# A minibinder against a Knr4/Smi1-like protein, mutant by mutant

The starting design was a 77-residue minibinder that laid two helices against a Knr4/Smi1-like domain-containing protein from Pseudomonadota, at a site made largely of loops.

Target sequence: MNIFQCISSLAPSWHVRTGASESVLRGIESKVGLALPADYKEFMKWSDGGEGKIKSVYLSMWPSIQILELNDSYKINSYLGGEVLAIGSDGGPICFLLDYRFSKEPRFSCVNFGDLDPEEIKEIAPSFEAAIELAILGKIVGDDL

Starting binder sequence: MVLYFEMFRIIYKKHLKKELKKEFKKYLKKFYFENKGLPLKEFLEKFLEFLEKHSEFLVTLPEDAKKDLKEFYKEVQ

Predicted starting complex, target first:
């Protein structure tokens, strides 16, 4: 599924927020030195973060205004390096990352907030939209993360 | 909430039996959901009780883990 199909499928179970502006998203890119992938930007323009139970996993995506602050507060770059960006959680101990360590097109990965170690990062999907599709299909089980 | 996870990192880094990490994560996740939202001091007190109850996960004595957590709490006041 592409991101627009993912959004259509997700919307009934998503707590939607007013979408983020293009300028706010560009501000994040400028501050972190990483290009946000197009599928994540489309999601954020539809809903500036939000949350929902998606079949077998809870997704909590942080609003754009909080992303830089929360990456600083959790010391994401200190523990994991500058080639990741935390963008949300499972509402519990699991942090979701845009993971640029292997490509300019980031993977969607996760790591436990209590165990921030590059070796503990697990890939969930090759892209943001692929991860949302897996969640919709029930192929991401929160208890397995 | 950030500081809750710093306390967990102290345990993961220094006090946890490596071979039991996967099982410990399940207990710690349950503890987190039962206690999130508490003021940091109350969360610490519950976490000290949790570590005593689940000391089989620790490579160190519970007293050593509690000492490190209390020192962390003092540092962040």
């Amino acid at each position: 599924m592409n991101i627009f199909q993912c959004i259509s499928s997700l919307a009934p179970s998503w707590h939607v927020r007013t979408g983020a502006s293009e300028s706010v998203l560009r501000g994040i890119e400028s501050k972190v030195g990483l290009a946000l992938p197009a599928d994540y930007k489309e999601f954020m323009k539809w809903s500036d973060g939000g949350e929902g139970k998606i079949k077998s996993v809870y997704l909590s995506m942080w609003p754009s205004i909080q992303i830089l602050e929360l990456n600083d507060s959790y010391k994401i770059n200190s523990y994991l390096g500058g080639e990741v960006l935390a963008i949300g959680s499972d509402g519990g101990p699991i942090c979701f990352l845009l993971d640029y360590r292997f490509s300019k097109e980031p993977r969607f990965s996760c790591v436990n907030f209590g165990d921030l170690d590059p070796e503990e990062i697990k890939e969930i999907a090759p892209s943001f939209e692929a991860a949302i599709e897996l969640a919709i299909l029930g192929k991401i089980v929160g208890d397995d993360l | 909430m950030v500081l809750y996870f710093e306390m967990f990192r102290i345990i993961y880094k220094k006090h946890l039996k490596k071979e039991l990490k996967k099982e410990f994560k399940k207990y710690l996740k349950k503890f987190y959901f039962e206690n999130k939202g508490l003021p940091l001091k109350e969360f610490l007190e519950k976490f000290l009780e949790f570590l005593e109850k689940h000391s089989e996960f620790l490579v160190t004595l519970p007293e050593d883990a509690k000492k490190d957590l209390k020192e962390f709490y003092k540092e962040v006041q």

On the binder's first helix, V2 rested against target S73 and Y74, and F5 sat among target Y74, P93, F113 and G114. Binder E6 paired with target K75, while R9 and Y12 covered the target loop running from F113 to L116. On the second helix, K21 formed salt bridges with target D115 and E120, and K29 with target D143. Binder Y32, F33 and the loop residue K36 lay along target G91 and G92.

All structures and mutational effects described here came from computation, and none was measured in the laboratory. Each mutant was made from, and compared with, the best design so far, called the template. Mutations always refer to the binder.

1. R9D decreased predicted affinity. In the first helix, the arginine had lain against target Y79, G114 and L116 and hydrogen-bonded to the backbone of F113. Aspartate made only a main-chain hydrogen bond with target G114 and brought its negative charge near D115. Shorter reach and charge repulsion probably both contributed, and the starting design remained the template.

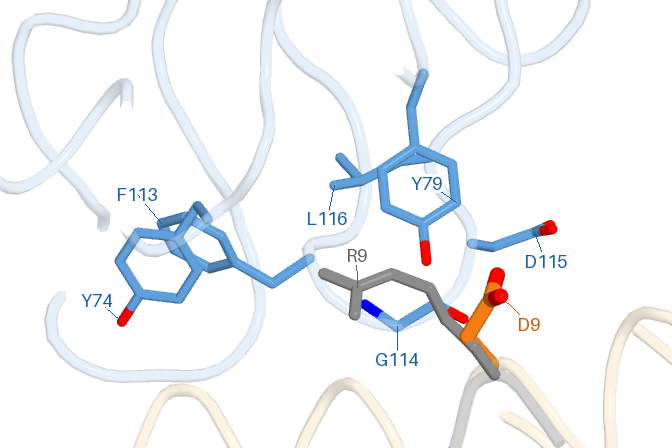
R9D near target Y79, F113, G114, D115 and L116, with the old side chain in gray, the new one in orange and target residues in blue. Each close-up shows one of several predicted models, with close polar atoms joined by dashes; only those that persist from model to model count as bonds in the text.

2. Y12I caused a large decrease in predicted affinity. The tyrosine had covered target G114 and D115, and with isoleucine the binder could no longer be placed reliably. A flat ring can lie close to the exposed backbone at a glycine, which a shorter, branched side chain may be unable to do.

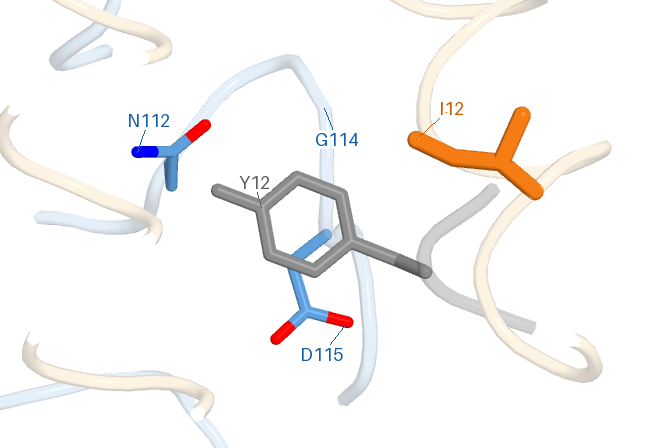
Y12I laid onto the template's pose, beside target N112, G114 and D115.

3. With M1S, predicted affinity increased. The methionine at the binder's N-terminus had only grazed target Y74, and serine made no lasting contact. Farther away, binder K21 and K25 both settled against target D115. The local contacts offered no clear explanation for the gain. This mutant became the template.

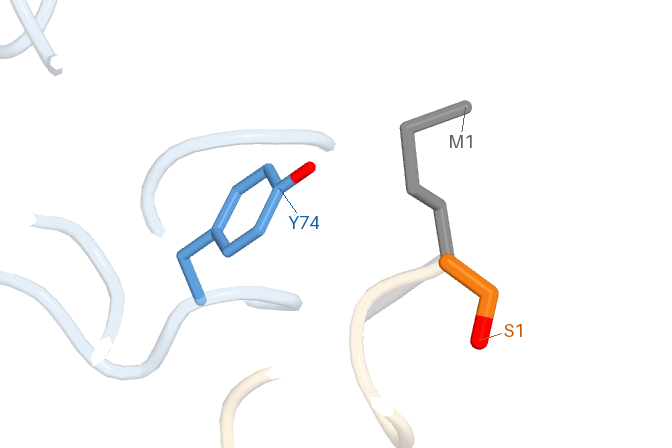
M1S beside target Y74.

4. R9L lowered predicted affinity. Leucine still touched target Y79, G114 and L116 and added D115, but its hydrocarbon side chain could not hydrogen-bond to the F113 backbone. Binder K13 came against target Y79, while hydrogen bonds from binder E6 to target Y79 and from binder K36 to target G91 disappeared. Packing alone seemed insufficient here, and R9 stayed.

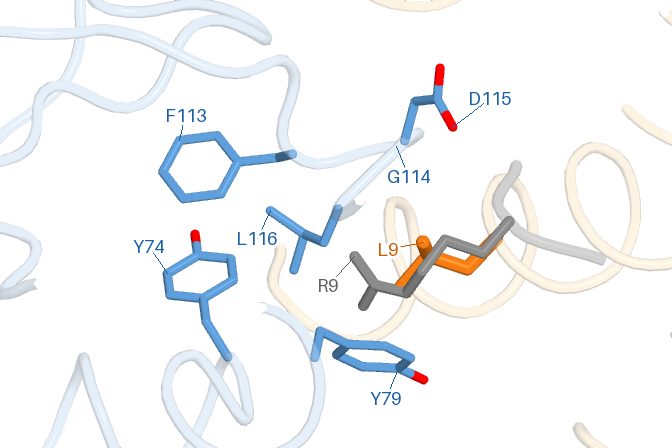
R9L among target Y79, F113, G114, D115 and L116.

5. K25I+F33L, both in the second helix, decreased predicted affinity sharply. K25 had formed salt bridges with target D115 and E120, whereas isoleucine just brushed N112. F33 had spanned target G91, G92 and P93, whereas leucine scarcely reached G91. Binder K29 also lost its salt bridge to target D143. Both mutated positions gave up contact, so neither could be blamed alone.

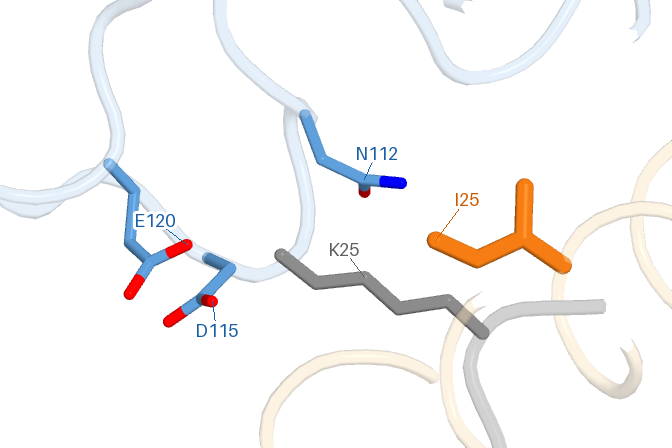
K25I with target N112, D115 and E120.

6. For F8N+R9Y, predicted affinity fell steeply. F8 had been at the fringe of target G114, while R9 had engaged that loop closely, and the mutant had no dependable docked arrangement. Losing the arginine was a plausible cause, given R9D and R9L, although asparagine is a poor helix former and may have added to the cost.

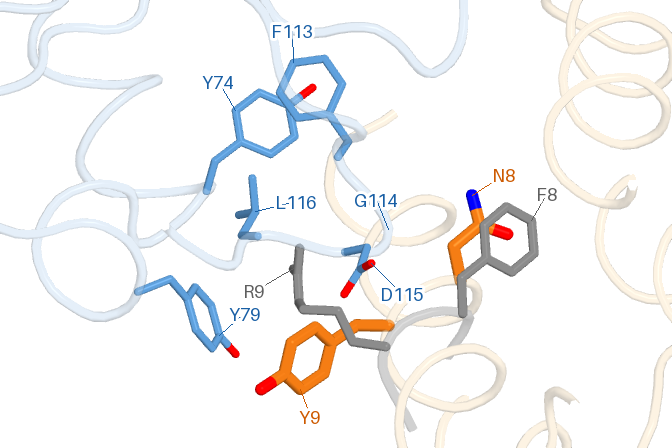
F8N+R9Y near target Y74, Y79 and the stretch from F113 to L116.

7. K13R+K36R left predicted affinity essentially unchanged. K13 had lacked a stable partner, and arginine there reached target Y79. At binder position 36, arginine reproduced lysine's hydrogen bond to the backbone of target G91, as another long, positive donor might be expected to. The added contact brought no net benefit, and the template kept both lysines.

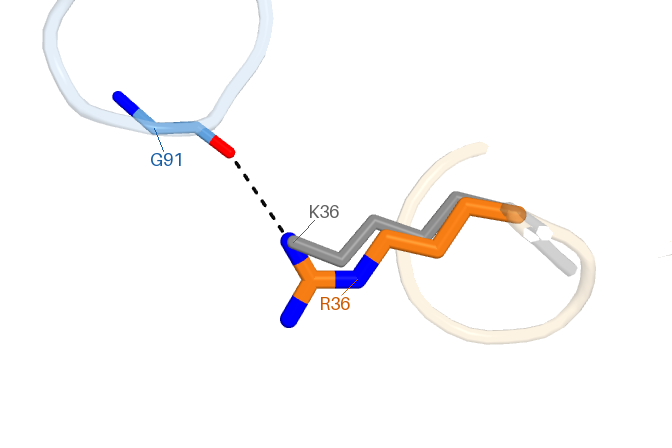
K36R next to target G91.

8. Y12L+K25S greatly decreased predicted affinity. The pair removed the ring lying on target G114 and D115 along with the lysine that paired with target D115 and E120, and no trustworthy placement emerged. The resemblance to Y12I suggested that losing the tyrosine could have been enough, though the serine's share was not isolated.

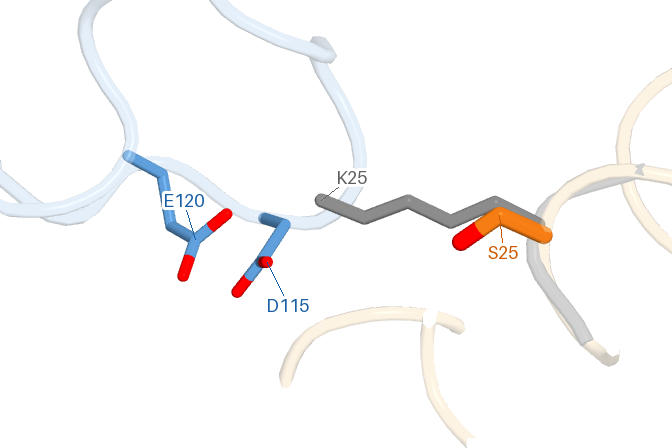
K25S, with the mutant laid onto the template's pose, near target D115 and E120.

9. F5R+E6G brought a large drop in predicted affinity. F5 had occupied the patch formed by target Y74, P93, F113 and G114, and E6 had bonded with target K75 and Y79. The mutant's position on the target was uncertain. A charge in a mostly nonpolar patch, a lost salt bridge and a helix-loosening glycine were all possible causes.

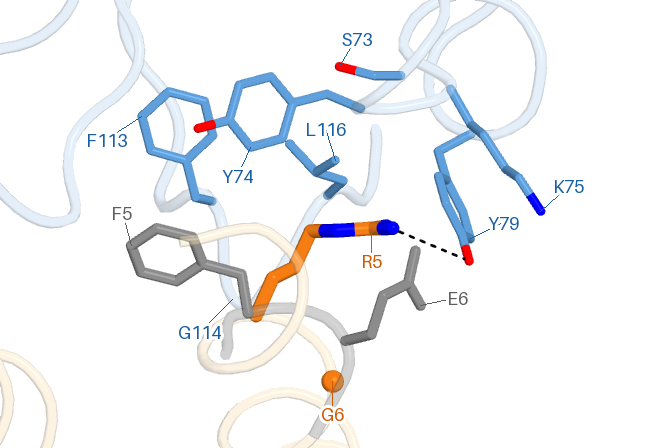
F5R+E6G facing target Y74, K75, Y79, F113 and G114.

10. Y32F+F33W reduced predicted affinity. Phenylalanine at binder position 32 kept target G92 and gained P93, while tryptophan at 33 kept target G91 and G92 but let go of P93. Binder E6 lost its hydrogen bond to target Y79, and binder K29 its salt bridge to target D143. Ring shape may therefore have mattered even though both positions stayed aromatic.

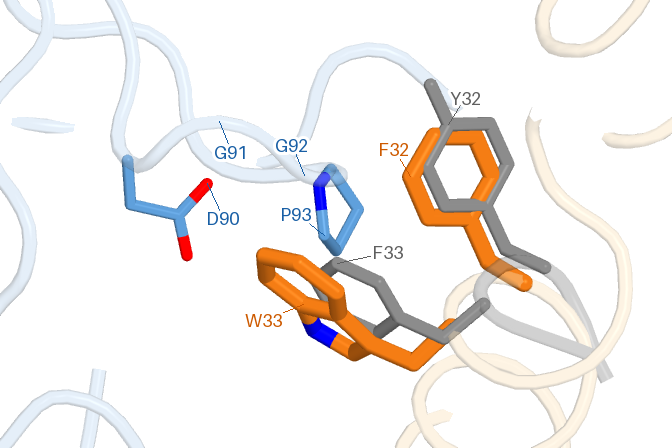
Y32F+F33W along target D90, G91, G92 and P93.

11. After V2I, predicted affinity was about the same. Isoleucine rested on target S73 and Y74 just as valine had. Both side chains are branched and nonpolar, and the extra carbon apparently found nothing useful to do at the start of the first helix. Valine was retained.

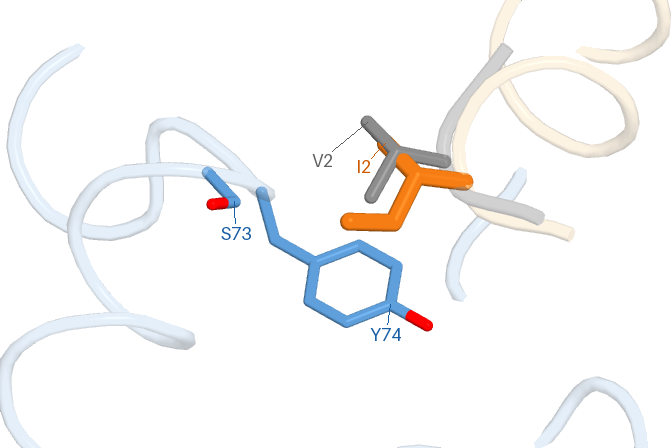
V2I against target S73 and Y74.

12. Y32L decreased predicted affinity. Leucine maintained contact with target G92 and added P93, so the losses lay elsewhere on the second helix. Binder K21 and K25 stopped packing against target D115, and K25 gave up its salt bridge there, bonding to the backbone of target L145 near the like-charged target K122. The tyrosine may have helped set how this helix sat.

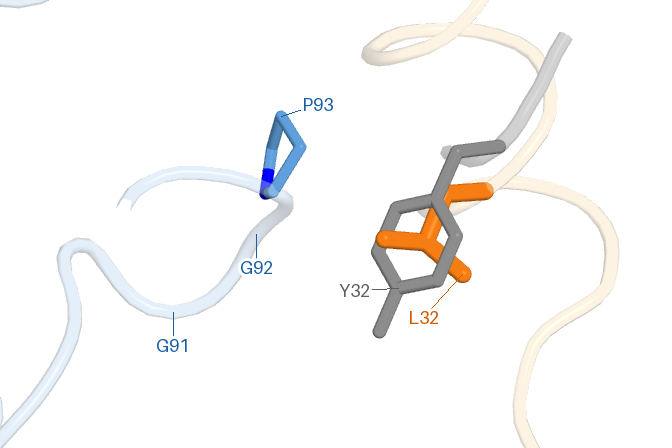
Y32L beside target G91, G92 and P93.

13. With K29I, predicted affinity decreased substantially. Isoleucine preserved the contact with target P93 but could replace neither the hydrogen bond to the G142 backbone nor the salt bridge with D143. Binder K36 also lost its bond to target G91. Lysine offers a nonpolar stem and a charged, hydrogen-bonding tip, and the tip appeared to matter here.

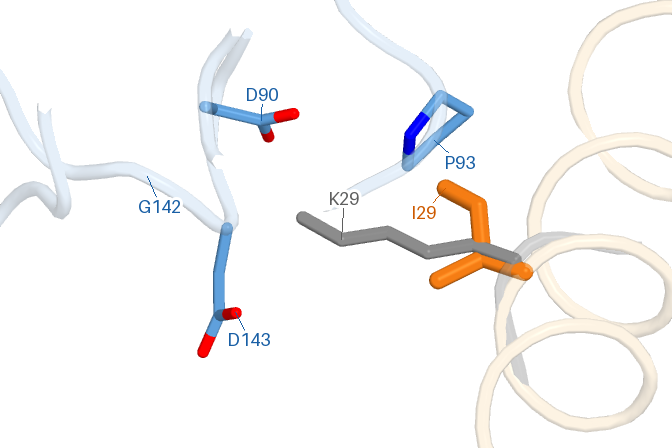
K29I among target D90, P93, G142 and D143.

14. Y4R+F5I increased predicted affinity. Binder position 4 had no persistent target contact before or after. Isoleucine at 5 held on to target Y74, P93 and F113 but not G114, and binder S1 and R9 gained hydrogen bonds with target Y74. Contacts from binder E6 and R9 to target Y79 were lost, as was the salt bridge from binder K29 to target D143. A smaller residue at 5 may have let the helix settle toward Y74, but neither mutation was tested alone. Both entered the template.

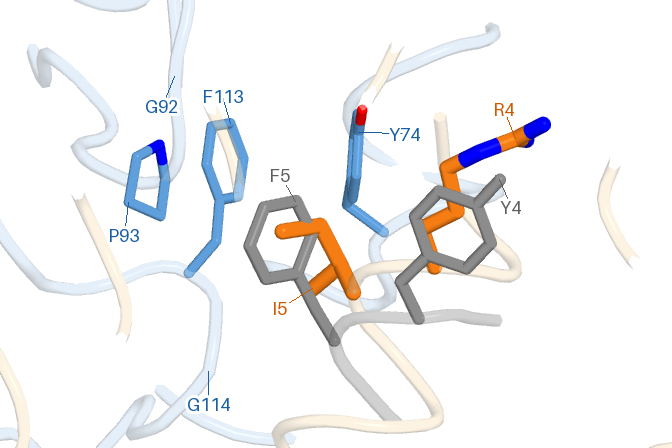
Y4R+F5I with target Y74, G92, P93, F113 and G114.

15. I5Y sent predicted affinity down sharply. Tyrosine touched target Y74, P93 and F113, as isoleucine had, and added a hydrogen bond to the G92 backbone. However, binder S1 and R9 lost their bonds to target Y74, and R9 returned to target Y79. The bulkier, hydroxyl-bearing ring probably shifted the helix at a cost its new bond could not repay.

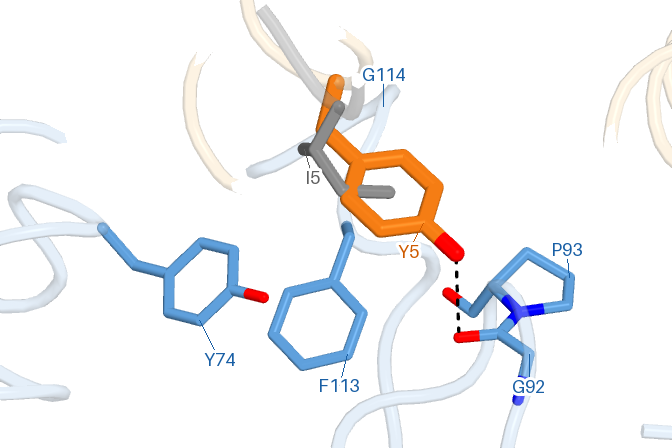
I5Y surrounded by target Y74, G92, P93, F113 and G114.

16. K25F raised predicted affinity. In this template, the lysine had leaned on target N112 and hydrogen-bonded to the L145 backbone. Phenylalanine spread across target P93, I94 and N112, and binder K29 gained a hydrogen bond to the backbone of target D143. The ring seemed to cover nonpolar surface that lysine, and the isoleucine in mutant 5, had left unused. K25F was carried forward.

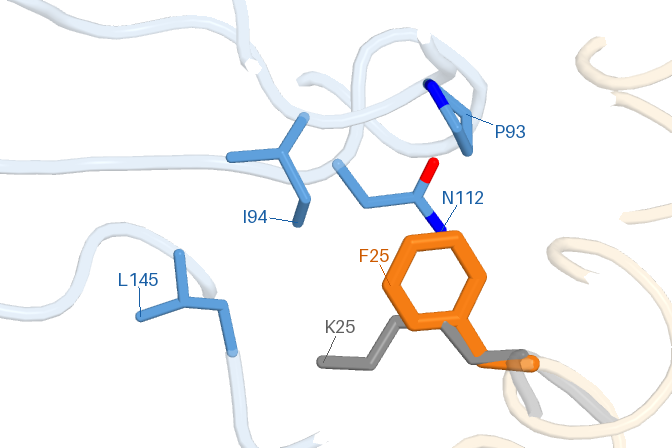
K25F near target P93, I94, N112 and L145.

17. K21N led to a decrease in predicted affinity. Lysine had bridged the acidic target residues D115 and E120, whereas the shorter, neutral asparagine only hydrogen-bonded to D115. Binder S1 also lost its bond to target Y74. A positive charge with some reach appeared to suit this acidic pair better.

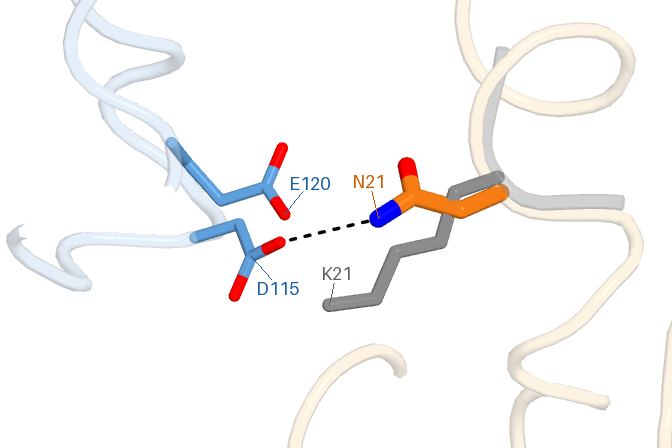
K21N opposite target D115 and E120.

18. V2Q+K36L decreased predicted affinity. Glutamine stayed against target Y74 and hydrogen-bonded to S73, while leucine gave up lysine's bond to the target G91 backbone and hardly met that residue. Binder S1 and I5 lost contacts with target Y74, and binder E6 its salt bridge with target K75. With both ends of the interface disturbed, the cause could not be narrowed to one mutation, and neither was kept.

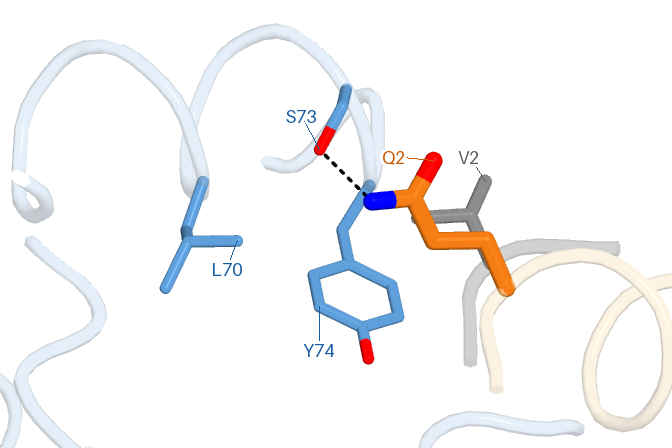
V2Q beside target L70, S73 and Y74.

The best design overall was mutant 16, which carried M1S+Y4R+F5I+K25F. Its predicted affinity was far higher than that of the starting design, and its interface was modelled with confidence.

Final binder sequence: SVLRIEMFRIIYKKHLKKELKKEFFKYLKKFYFENKGLPLKEFLEKFLEFLEKHSEFLVTLPEDAKKDLKEFYKEVQ

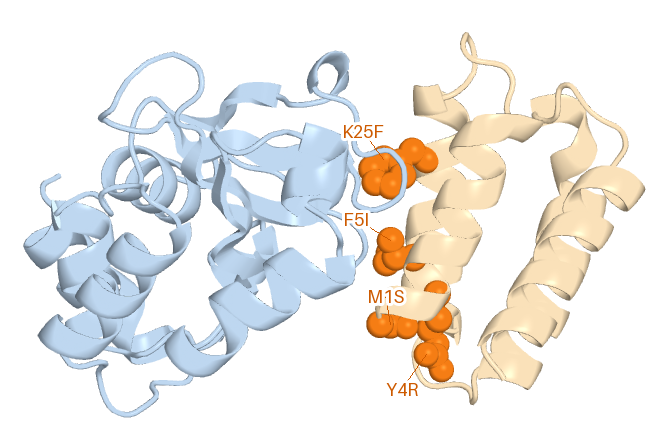
The whole final complex, with the target in pale blue, the binder in pale orange and the side chains that differ from the start as orange spheres.

On the binder's first helix, the predictions favored arginine at 9, donating hydrogen bonds to the backbones of target Y74 and F113, and tyrosine at 12, lying over target G114 and D115 and bonding to N112. Position 5 did best with a compact nonpolar isoleucine against target Y74, P93 and F113, although it arrived together with R4. Serine was preferred to methionine at 1, valine and isoleucine served about equally at 2, and glutamate at 6 complemented target K75.

On the second helix, they favored lysine at 21 for target D115 and E120, phenylalanine at 25 for target P93 and I94, and lysine at 29 for the polar groups near the target's C-terminus. Binder Y32 and F33 were the best pair tried against the target's G91 to P93 loop, with lysine or arginine at binder position 36 reaching its backbone, though positions 33 and 36 were changed only in double mutants.

The predictions argued against an acidic or purely aliphatic residue at 9, aliphatic replacements for the rings at 12 and 32, tyrosine at 5, and the neutral residues tried at 21 and 29. Overall, they favored flat rings over the target's glycine-containing loops and long positive side chains directed at its acidic groups and exposed backbone.